# Nanobody substitutions against an HPF/RaiA family protein

The nanobody covers a strand, a helix and nearby loops at the N-terminal end of its target, an HPF/RaiA family ribosome-associated protein from Xanthocytophaga. All structures and binding outcomes here are computed, not measured.

Target, possibly a single domain: MKIDIHMLNFEADDEFLNRIYNRIKSLNNYSELFTNAEVFLKKEQNSEEFNLEIRLHGRATDISANTQLGSFDDALESTYEKILNELKKRNK

Starting nanobody: QVQLQESGGGLVQPGGSLRLSCAASGLTSRIAPFGWFRQAPGKEREFVAMIIGSGGITDYADSVKGRFTISRDNGKNTVYLQMDSLKPEDTAVYYCAATERIIILIREESDYDSWGQGTQVTVSS

Computed backbone of the complex, before any changes:
Amino acid sequence: MKIDIHMLNFEADDEFLNRIYNRIKSLNNYSELFTNAEVFLKKEQNSEEFNLEIRLHGRATDISANTQLGSFDDALESTYEKILNELKKRNK
Amino acid sequence: QVQLQESGGGLVQPGGSLRLSCAASGLTSRIAPFGWFRQAPGKEREFVAMIIGSGGITDYADSVKGRFTISRDNGKNTVYLQMDSLKPEDTAVYYCAATERIIILIREESDYDSWGQGTQVTVSS
Repeated sequence: MKIDIHMLNFEADDEFLNRIYNRIKSLNNYSELFTNAEVFLKKEQNSEEFNLEIRLHGRATDISANTQLGSFDDALESTYEKILNELKKRNK
Repeated sequence: QVQLQESGGGLVQPGGSLRLSCAASGLTSRIAPFGWFRQAPGKEREFVAMIIGSGGITDYADSVKGRFTISRDNGKNTVYLQMDSLKPEDTAVYYCAATERIIILIREESDYDSWGQGTQVTVSS
């Protein structure tokens, strides 16, 4: 599953790209439902808050979640958990 | 305008090694993805390997896993393909490719916007 990463107001380093990759890769049990993923990263201009959104694009439907928190690491973990929980609901 | 130039092709015996280089110019992103593709006579061009960033994320075609290694020079926009344990079926023209989009696990020709002219690799006894 290819992962398209969009960055607004910053450029991620290799370590953070690896974290995104590893989180999306860990969804491998559901990878047949989706053709690609998009990850949107936005650093807020007027605060120390960071928004991270994950969209999984599927044949029948898309799944997405986003979180805004004080770091991209925290936003990634929170958004990932939202996606994983939604995937578990739909596959039960 | 992104321009790519491959080098390092040649003739090598089975079991031998060869290192390809791809020099890039005109890139605006430090983390732009690079790929290697190859085309054997009478076949479609196929994915070989890709790298994004300074080497943390790589992907390989199954036919080359464990034998080929893609890498990137941190101080230069140069990508390498180290080819070990070469086989006659590795004979092909090898192409370097790049895109300015930050996309991971891109194996299709259409995922890449810029292409080199190719370098011939021949594995023969």

Nanobody CDR3 pairs backbone to backbone with the target's strand at Ile3 and Ile5. CDR2 meets the target's helix at Asp14, Leu17, Asn18 and Tyr21, while CDR1 reaches Glu11 in a loop. Substitutions are always in the nanobody, numbered sequentially along its chain. Each variant is made from and compared with the current lead, initially the starting design.

## Isoleucine 104 to tryptophan

Is the Trp104 variant a stronger binder than the current lead?

Prediction: No, weaker. In CDR3, Ile104 makes a backbone hydrogen bond with target Ile3 and packs against Ile5 and Tyr21. Tryptophan yields no reliable pose, perhaps because its double ring is too bulky between strand and helix.

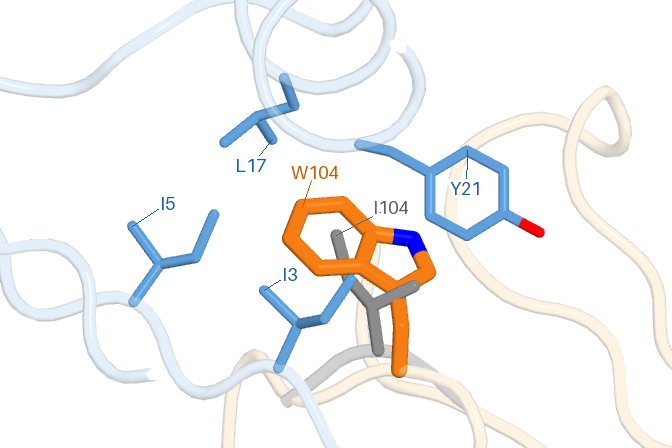
Isoleucine 104 to tryptophan, with the old side chain gray, the new one orange and target Ile3, Ile5, Leu17 and Tyr21 blue. Throughout, dashed lines are the polar contacts of just the one model drawn; only those that persist from model to model count as bonds in the text.

## Isoleucine 104 to lysine

Does lysine here reduce binding to the target?

Prediction: Yes, sharply. The model cannot place this variant confidently. Putting a charge where isoleucine meets target Ile5 and Tyr21 is probably costly in such hydrophobic surroundings.

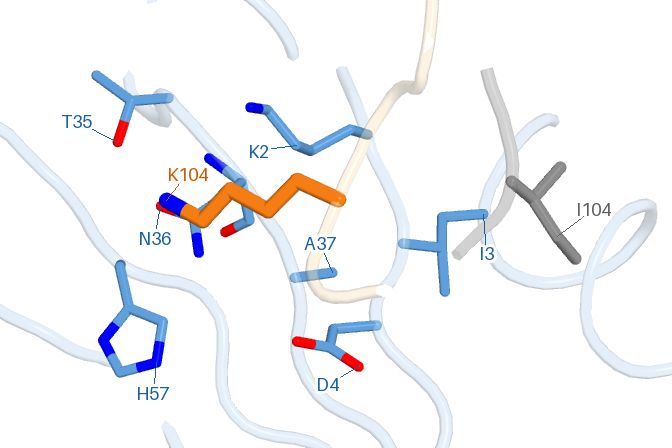
Isoleucine 104 to lysine, overlaid on the earlier pose near target Lys2, Ile3 and Asp4.

## Glycine 55 to glutamine, isoleucine 103 to valine

Can this variant out-bind the current lead?

Prediction: Yes, it can, and it becomes the lead. Gly55 in CDR2 has no steady contact, whereas glutamine brushes target Asp14 and Asn18. In CDR3, Val103 keeps isoleucine's packing on target Lys2 and Asp4. Nanobody Ser29 and Ile31 lose their hold on Glu11, while Ile31 gains Ala12 and Ile52 gains Leu17. Neither substitution can be credited alone.

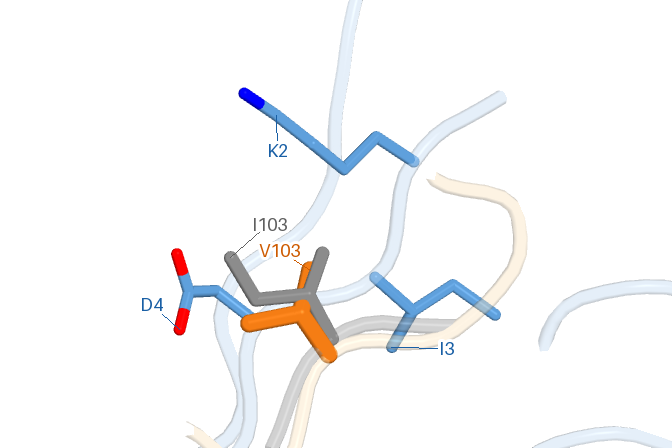
Isoleucine 103 to valine, beside target Lys2, Ile3 and Asp4.

## Leucine 105 to threonine, aspartate 111 to glutamine

Is this CDR3 variant a stronger binder than the current lead?

Prediction: No, far weaker. In the lead, Leu105 rests on target Met1 and Asp111 forms a salt bridge with Lys2. No dependable pose emerges for the variant. Neutral glutamine cannot make that bridge, a plausible cost, though threonine may contribute.

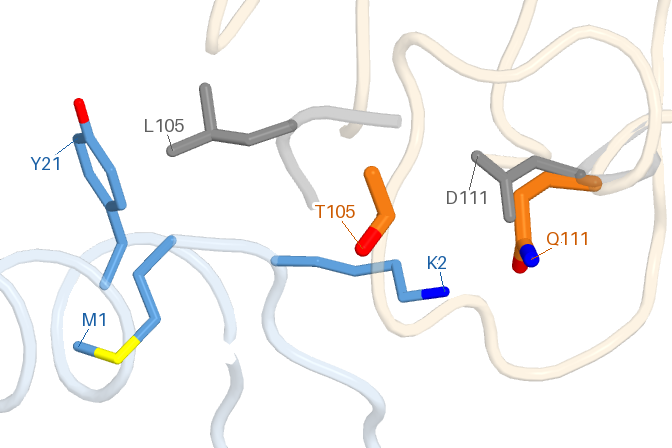
Leucine 105 to threonine and aspartate 111 to glutamine, overlaid on the earlier pose with target Met1, Lys2 and Tyr21.

## Isoleucine 52 to methionine, glycine 53 to asparagine

Does this CDR2 pair reduce binding?

Prediction: Yes, it does. Ile52 packs on target Leu17, which methionine only grazes. Gly53 lightly touches Asp14 and Leu17, whereas asparagine packs on Asp14 and hydrogen-bonds to Asn18. However, nanobody Ser54 loses its backbone bond to Asp14, and Ile31 leaves Ala12. The new contacts apparently fail to repay the losses.

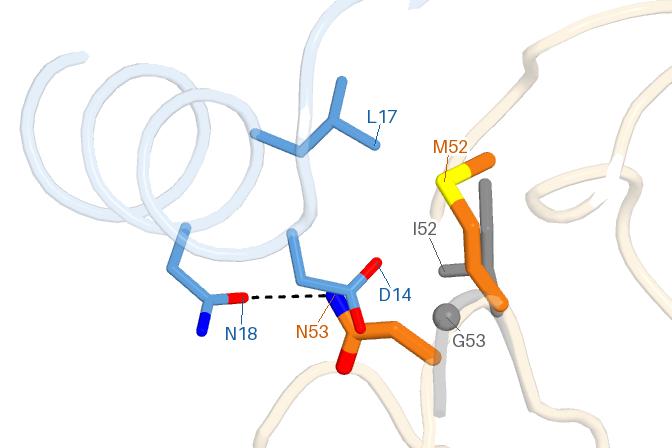
Isoleucine 52 to methionine and glycine 53 to asparagine, with target Asp14, Leu17 and Asn18.

## Isoleucine 102 to methionine, isoleucine 104 to tryptophan

Can this variant out-bind the current lead?

Prediction: No, it falls far short. Both CDR3 isoleucines pair with the target's strand, Ile102 packing on Ile5 and Met7, and Ile104 on Ile3, Ile5 and Tyr21. The variant has no trustworthy pose. Tryptophan is already unfavorable alone, so methionine's share is unclear.

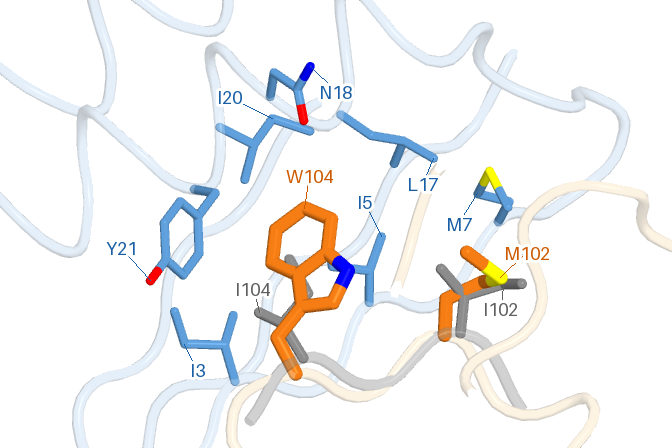
Isoleucine 102 to methionine and isoleucine 104 to tryptophan, with target residues including Ile3, Ile5, Met7 and Tyr21.

## Isoleucine 102 to phenylalanine

Is the Phe102 variant a stronger binder than the current lead?

Prediction: No, much weaker. Phenylalanine keeps the backbone bond to target Ile5 and the packing on Ile5 and Met7. Nanobody Ser29 regains its bond to Glu11, and Ile31 leaves Ala12. These contacts do not explain the drop, though isoleucine's branched shape may suit strand pairing better.

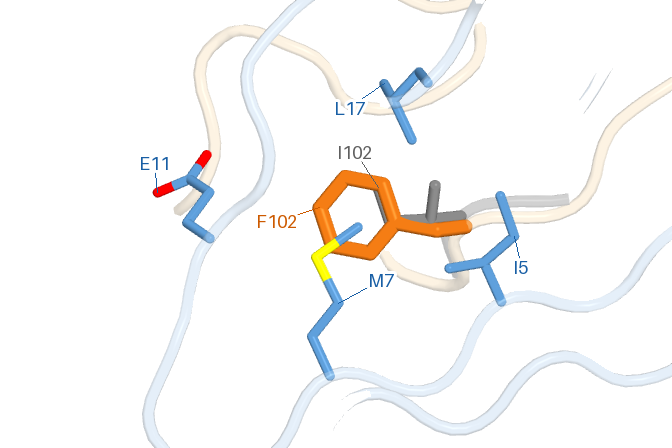
Isoleucine 102 to phenylalanine, with target Ile5, Met7, Glu11 and Leu17.

## Glutamine 55 to serine, isoleucine 104 to phenylalanine

Does this pair reduce binding?

Prediction: Yes, it reduces it. Ser55 trades glutamine's light touch for packing and a backbone bond at target Asp14. Phe104 keeps isoleucine's contacts and adds Leu17, which nanobody Ile52 loses. CDR1 shifts from Ala12 back to Glu11. The ring may crowd CDR2, but serine's effect cannot be separated.

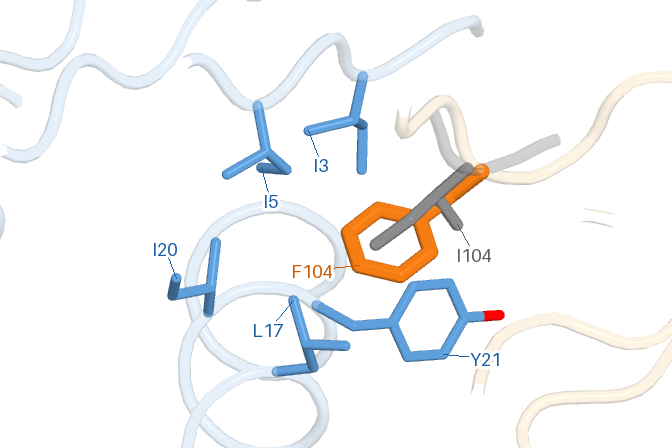
Isoleucine 104 to phenylalanine, among target Ile3, Ile5, Leu17, Ile20 and Tyr21.

## Glycine 53 to leucine, valine 103 to threonine

Can this variant out-bind the current lead?

Prediction: No, it falls far short. Gly53 skims target Asp14 and Leu17, and Val103 lies against Lys2 and Asp4. The variant's placement is uncertain. Leucine may be too large beside the helix, or threonine's hydroxyl may spoil the packing.

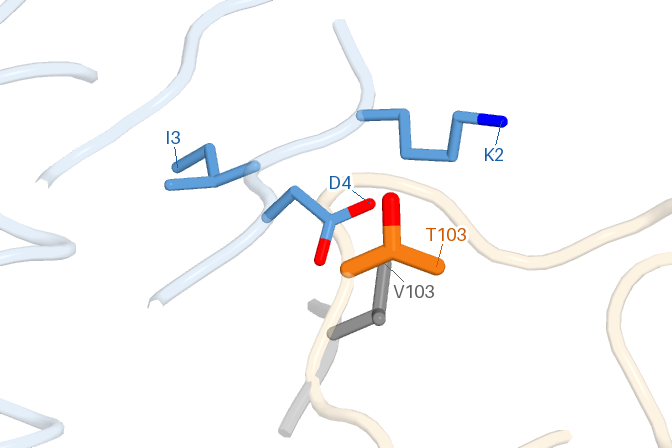
Valine 103 to threonine, overlaid on the earlier pose with target Lys2, Ile3 and Asp4.

## Serine 29 to lysine, isoleucine 57 to valine

Is this variant a stronger binder than the current lead?

Prediction: No, weaker. In CDR1, Lys29 only brushes target Glu11, as serine does, and forms no salt bridge. In CDR2, Val57 keeps isoleucine's contact with Tyr21 but loses Leu17, and nanobody Ile31 leaves Ala12. Reduced hydrophobic packing is a possible cause.

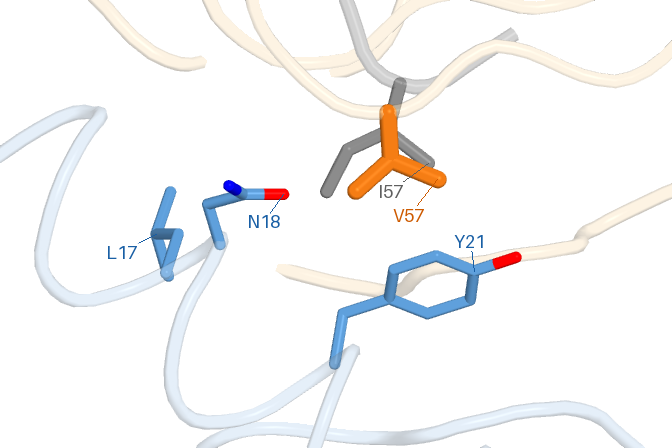
Isoleucine 57 to valine, facing target Leu17, Asn18 and Tyr21.

## Isoleucine 57 to leucine, isoleucine 104 to valine

Do these substitutions reduce binding?

Prediction: Yes, they do. Leu57 keeps target Tyr21 but swaps Leu17 for Asn18. Val104 retains the backbone bond and Tyr21 but stops packing on Ile3 and Ile5. Nanobody Ile31, Ile52 and Ile102 also lose packing on Ala12, Leu17 and Ile5, respectively. Together, these modest changes seem to loosen the hydrophobic fit.

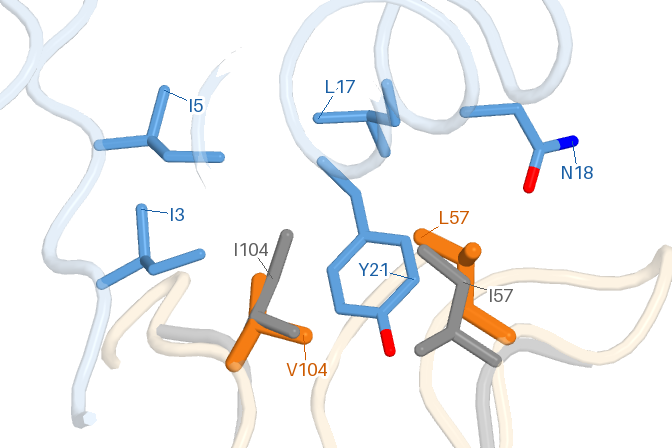
Isoleucine 57 to leucine and isoleucine 104 to valine, with target Ile3, Ile5, Leu17, Asn18 and Tyr21.

## Serine 54 to glycine

Can the Gly54 variant out-bind the current lead?

Prediction: No, it roughly ties, and the lead stays. Ser54 in CDR2 hydrogen-bonds to target Asp14 through both backbone and side chain. Glycine keeps the backbone bond, suggesting that the hydroxyl adds little.

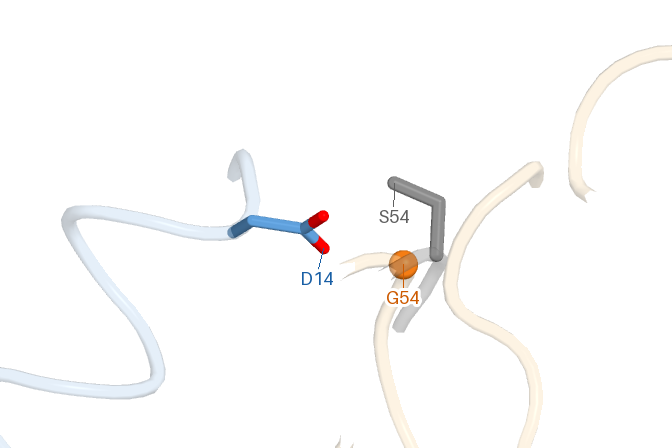
Serine 54 to glycine, beside target Asp14.

## Arginine 30 to asparagine, glycine 53 to methionine

Is this variant a stronger binder than the current lead?

Prediction: No, far weaker. Arg30 in CDR1 only grazes target Glu11, and Gly53 sits lightly against Asp14 and Leu17. The model finds no convincing pose. Bulk at 53 is again a suspect, although losing arginine may also matter.

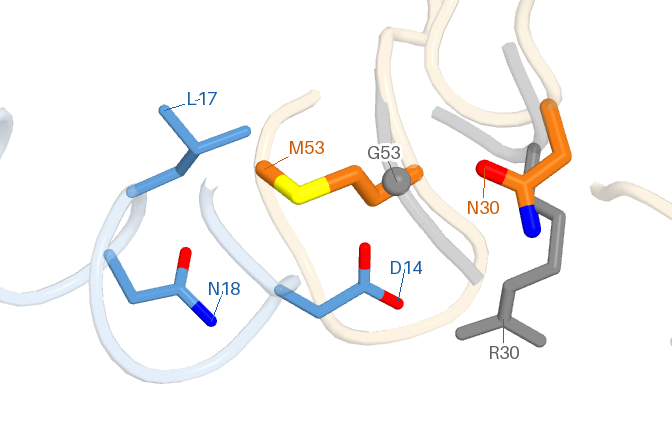
Arginine 30 to asparagine and glycine 53 to methionine, with target Asp14, Leu17 and Asn18.

## Glycine 53 to alanine

Does alanine here reduce binding?

Prediction: No, binding holds about level, and the lead is unchanged. Alanine turns glycine's slight contact into packing on target Asp14. Nanobody Ser29 regains Glu11 as Ile31 leaves Ala12. A methyl group appears to fit, while every larger residue tried here belongs to a poorer double variant.

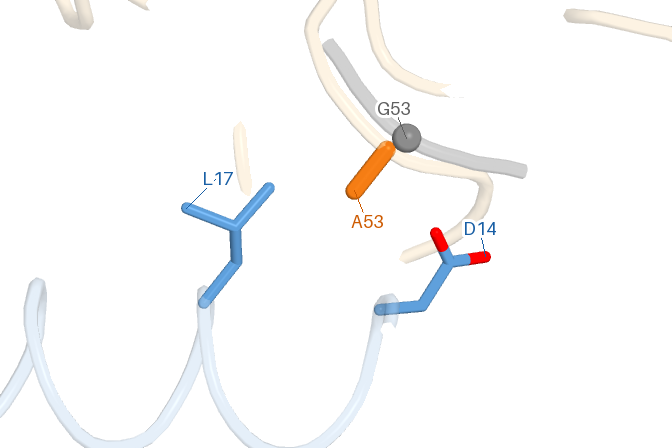
Glycine 53 to alanine, beside target Asp14 and Leu17.

## Leucine 105 to glycine

Can the Gly105 variant out-bind the current lead?

Prediction: Yes, it can, and it takes over as lead. Leucine's packing on target Met1 gives way to faint contact with Met1 and Lys2, and nanobody Ile31 leaves Ala12. The contacts do not account for the gain. Glycine may let CDR3 turn more easily beside the paired strand.

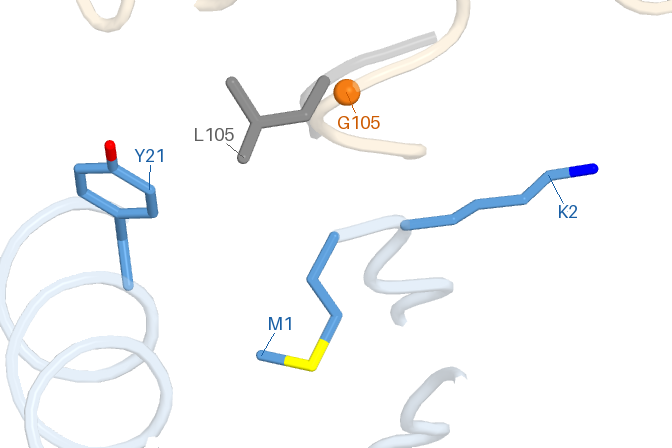
Leucine 105 to glycine, with target Met1, Lys2 and Tyr21.

## Glycine 105 to isoleucine, aspartate 111 to asparagine

Is this variant a stronger binder than the current lead?

Prediction: No, much weaker. Ile105 packs on target Met1 and Tyr21, where glycine hardly engages. Asn111 reduces the salt bridge with Lys2 to a hydrogen bond, and nanobody Ile57 loses Leu17. Lost charge, lost flexibility or both may be responsible.

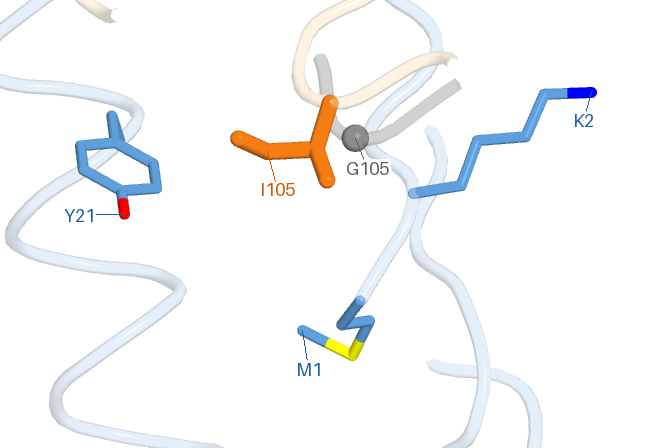
Glycine 105 to isoleucine, with target Met1, Lys2 and Tyr21.

## The resulting design and the target's preferences

The best design carries glycine 55 to glutamine, isoleucine 103 to valine and leucine 105 to glycine. It is predicted to bind far better than the start, with moderate confidence in its interface.

Final nanobody: QVQLQESGGGLVQPGGSLRLSCAASGLTSRIAPFGWFRQAPGKEREFVAMIIGSQGITDYADSVKGRFTISRDNGKNTVYLQMDSLKPEDTAVYYCAATERIVIGIREESDYDSWGQGTQVTVSS

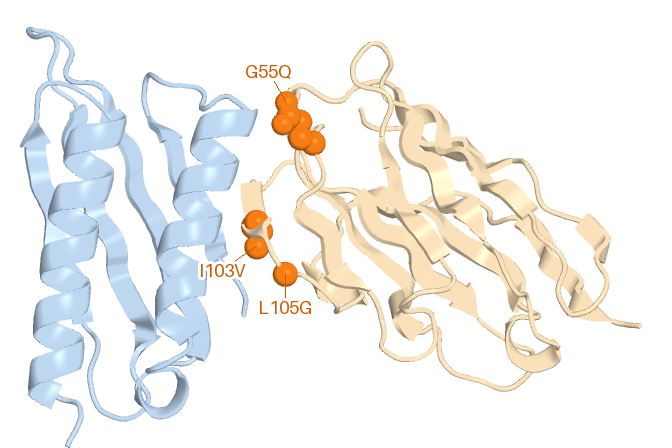
The whole final complex, with the target pale blue, the nanobody pale orange and side chains differing from the start as orange spheres.

The predictions favor a CDR3 that pairs with target Ile5 and Ile3 through isoleucines at 102 and 104, with valine at 103 and glycine at 105. Aromatic rings at 102 or 104, and lysine at 104, are best avoided. Nanobody Asp111 seems worth keeping opposite target Lys2, though it is never replaced alone. In the final model, nanobody Ile106 also packs on Lys2, and Arg101 forms a salt bridge with Asp4 despite lying near Lys2's like charge.

Along the helix, the predictions favor nanobody isoleucines at 52 and 57 to cover target Leu17 and Tyr21, glycine or alanine at 53, and a backbone bond from 54 to Asp14. Gln55 is supported only together with Val103, and CDR1 contacts come and go without tracking the outcome. Overall, the modelled target favors compact, branched hydrophobic side chains around the strand pairing, with little room for extra bulk.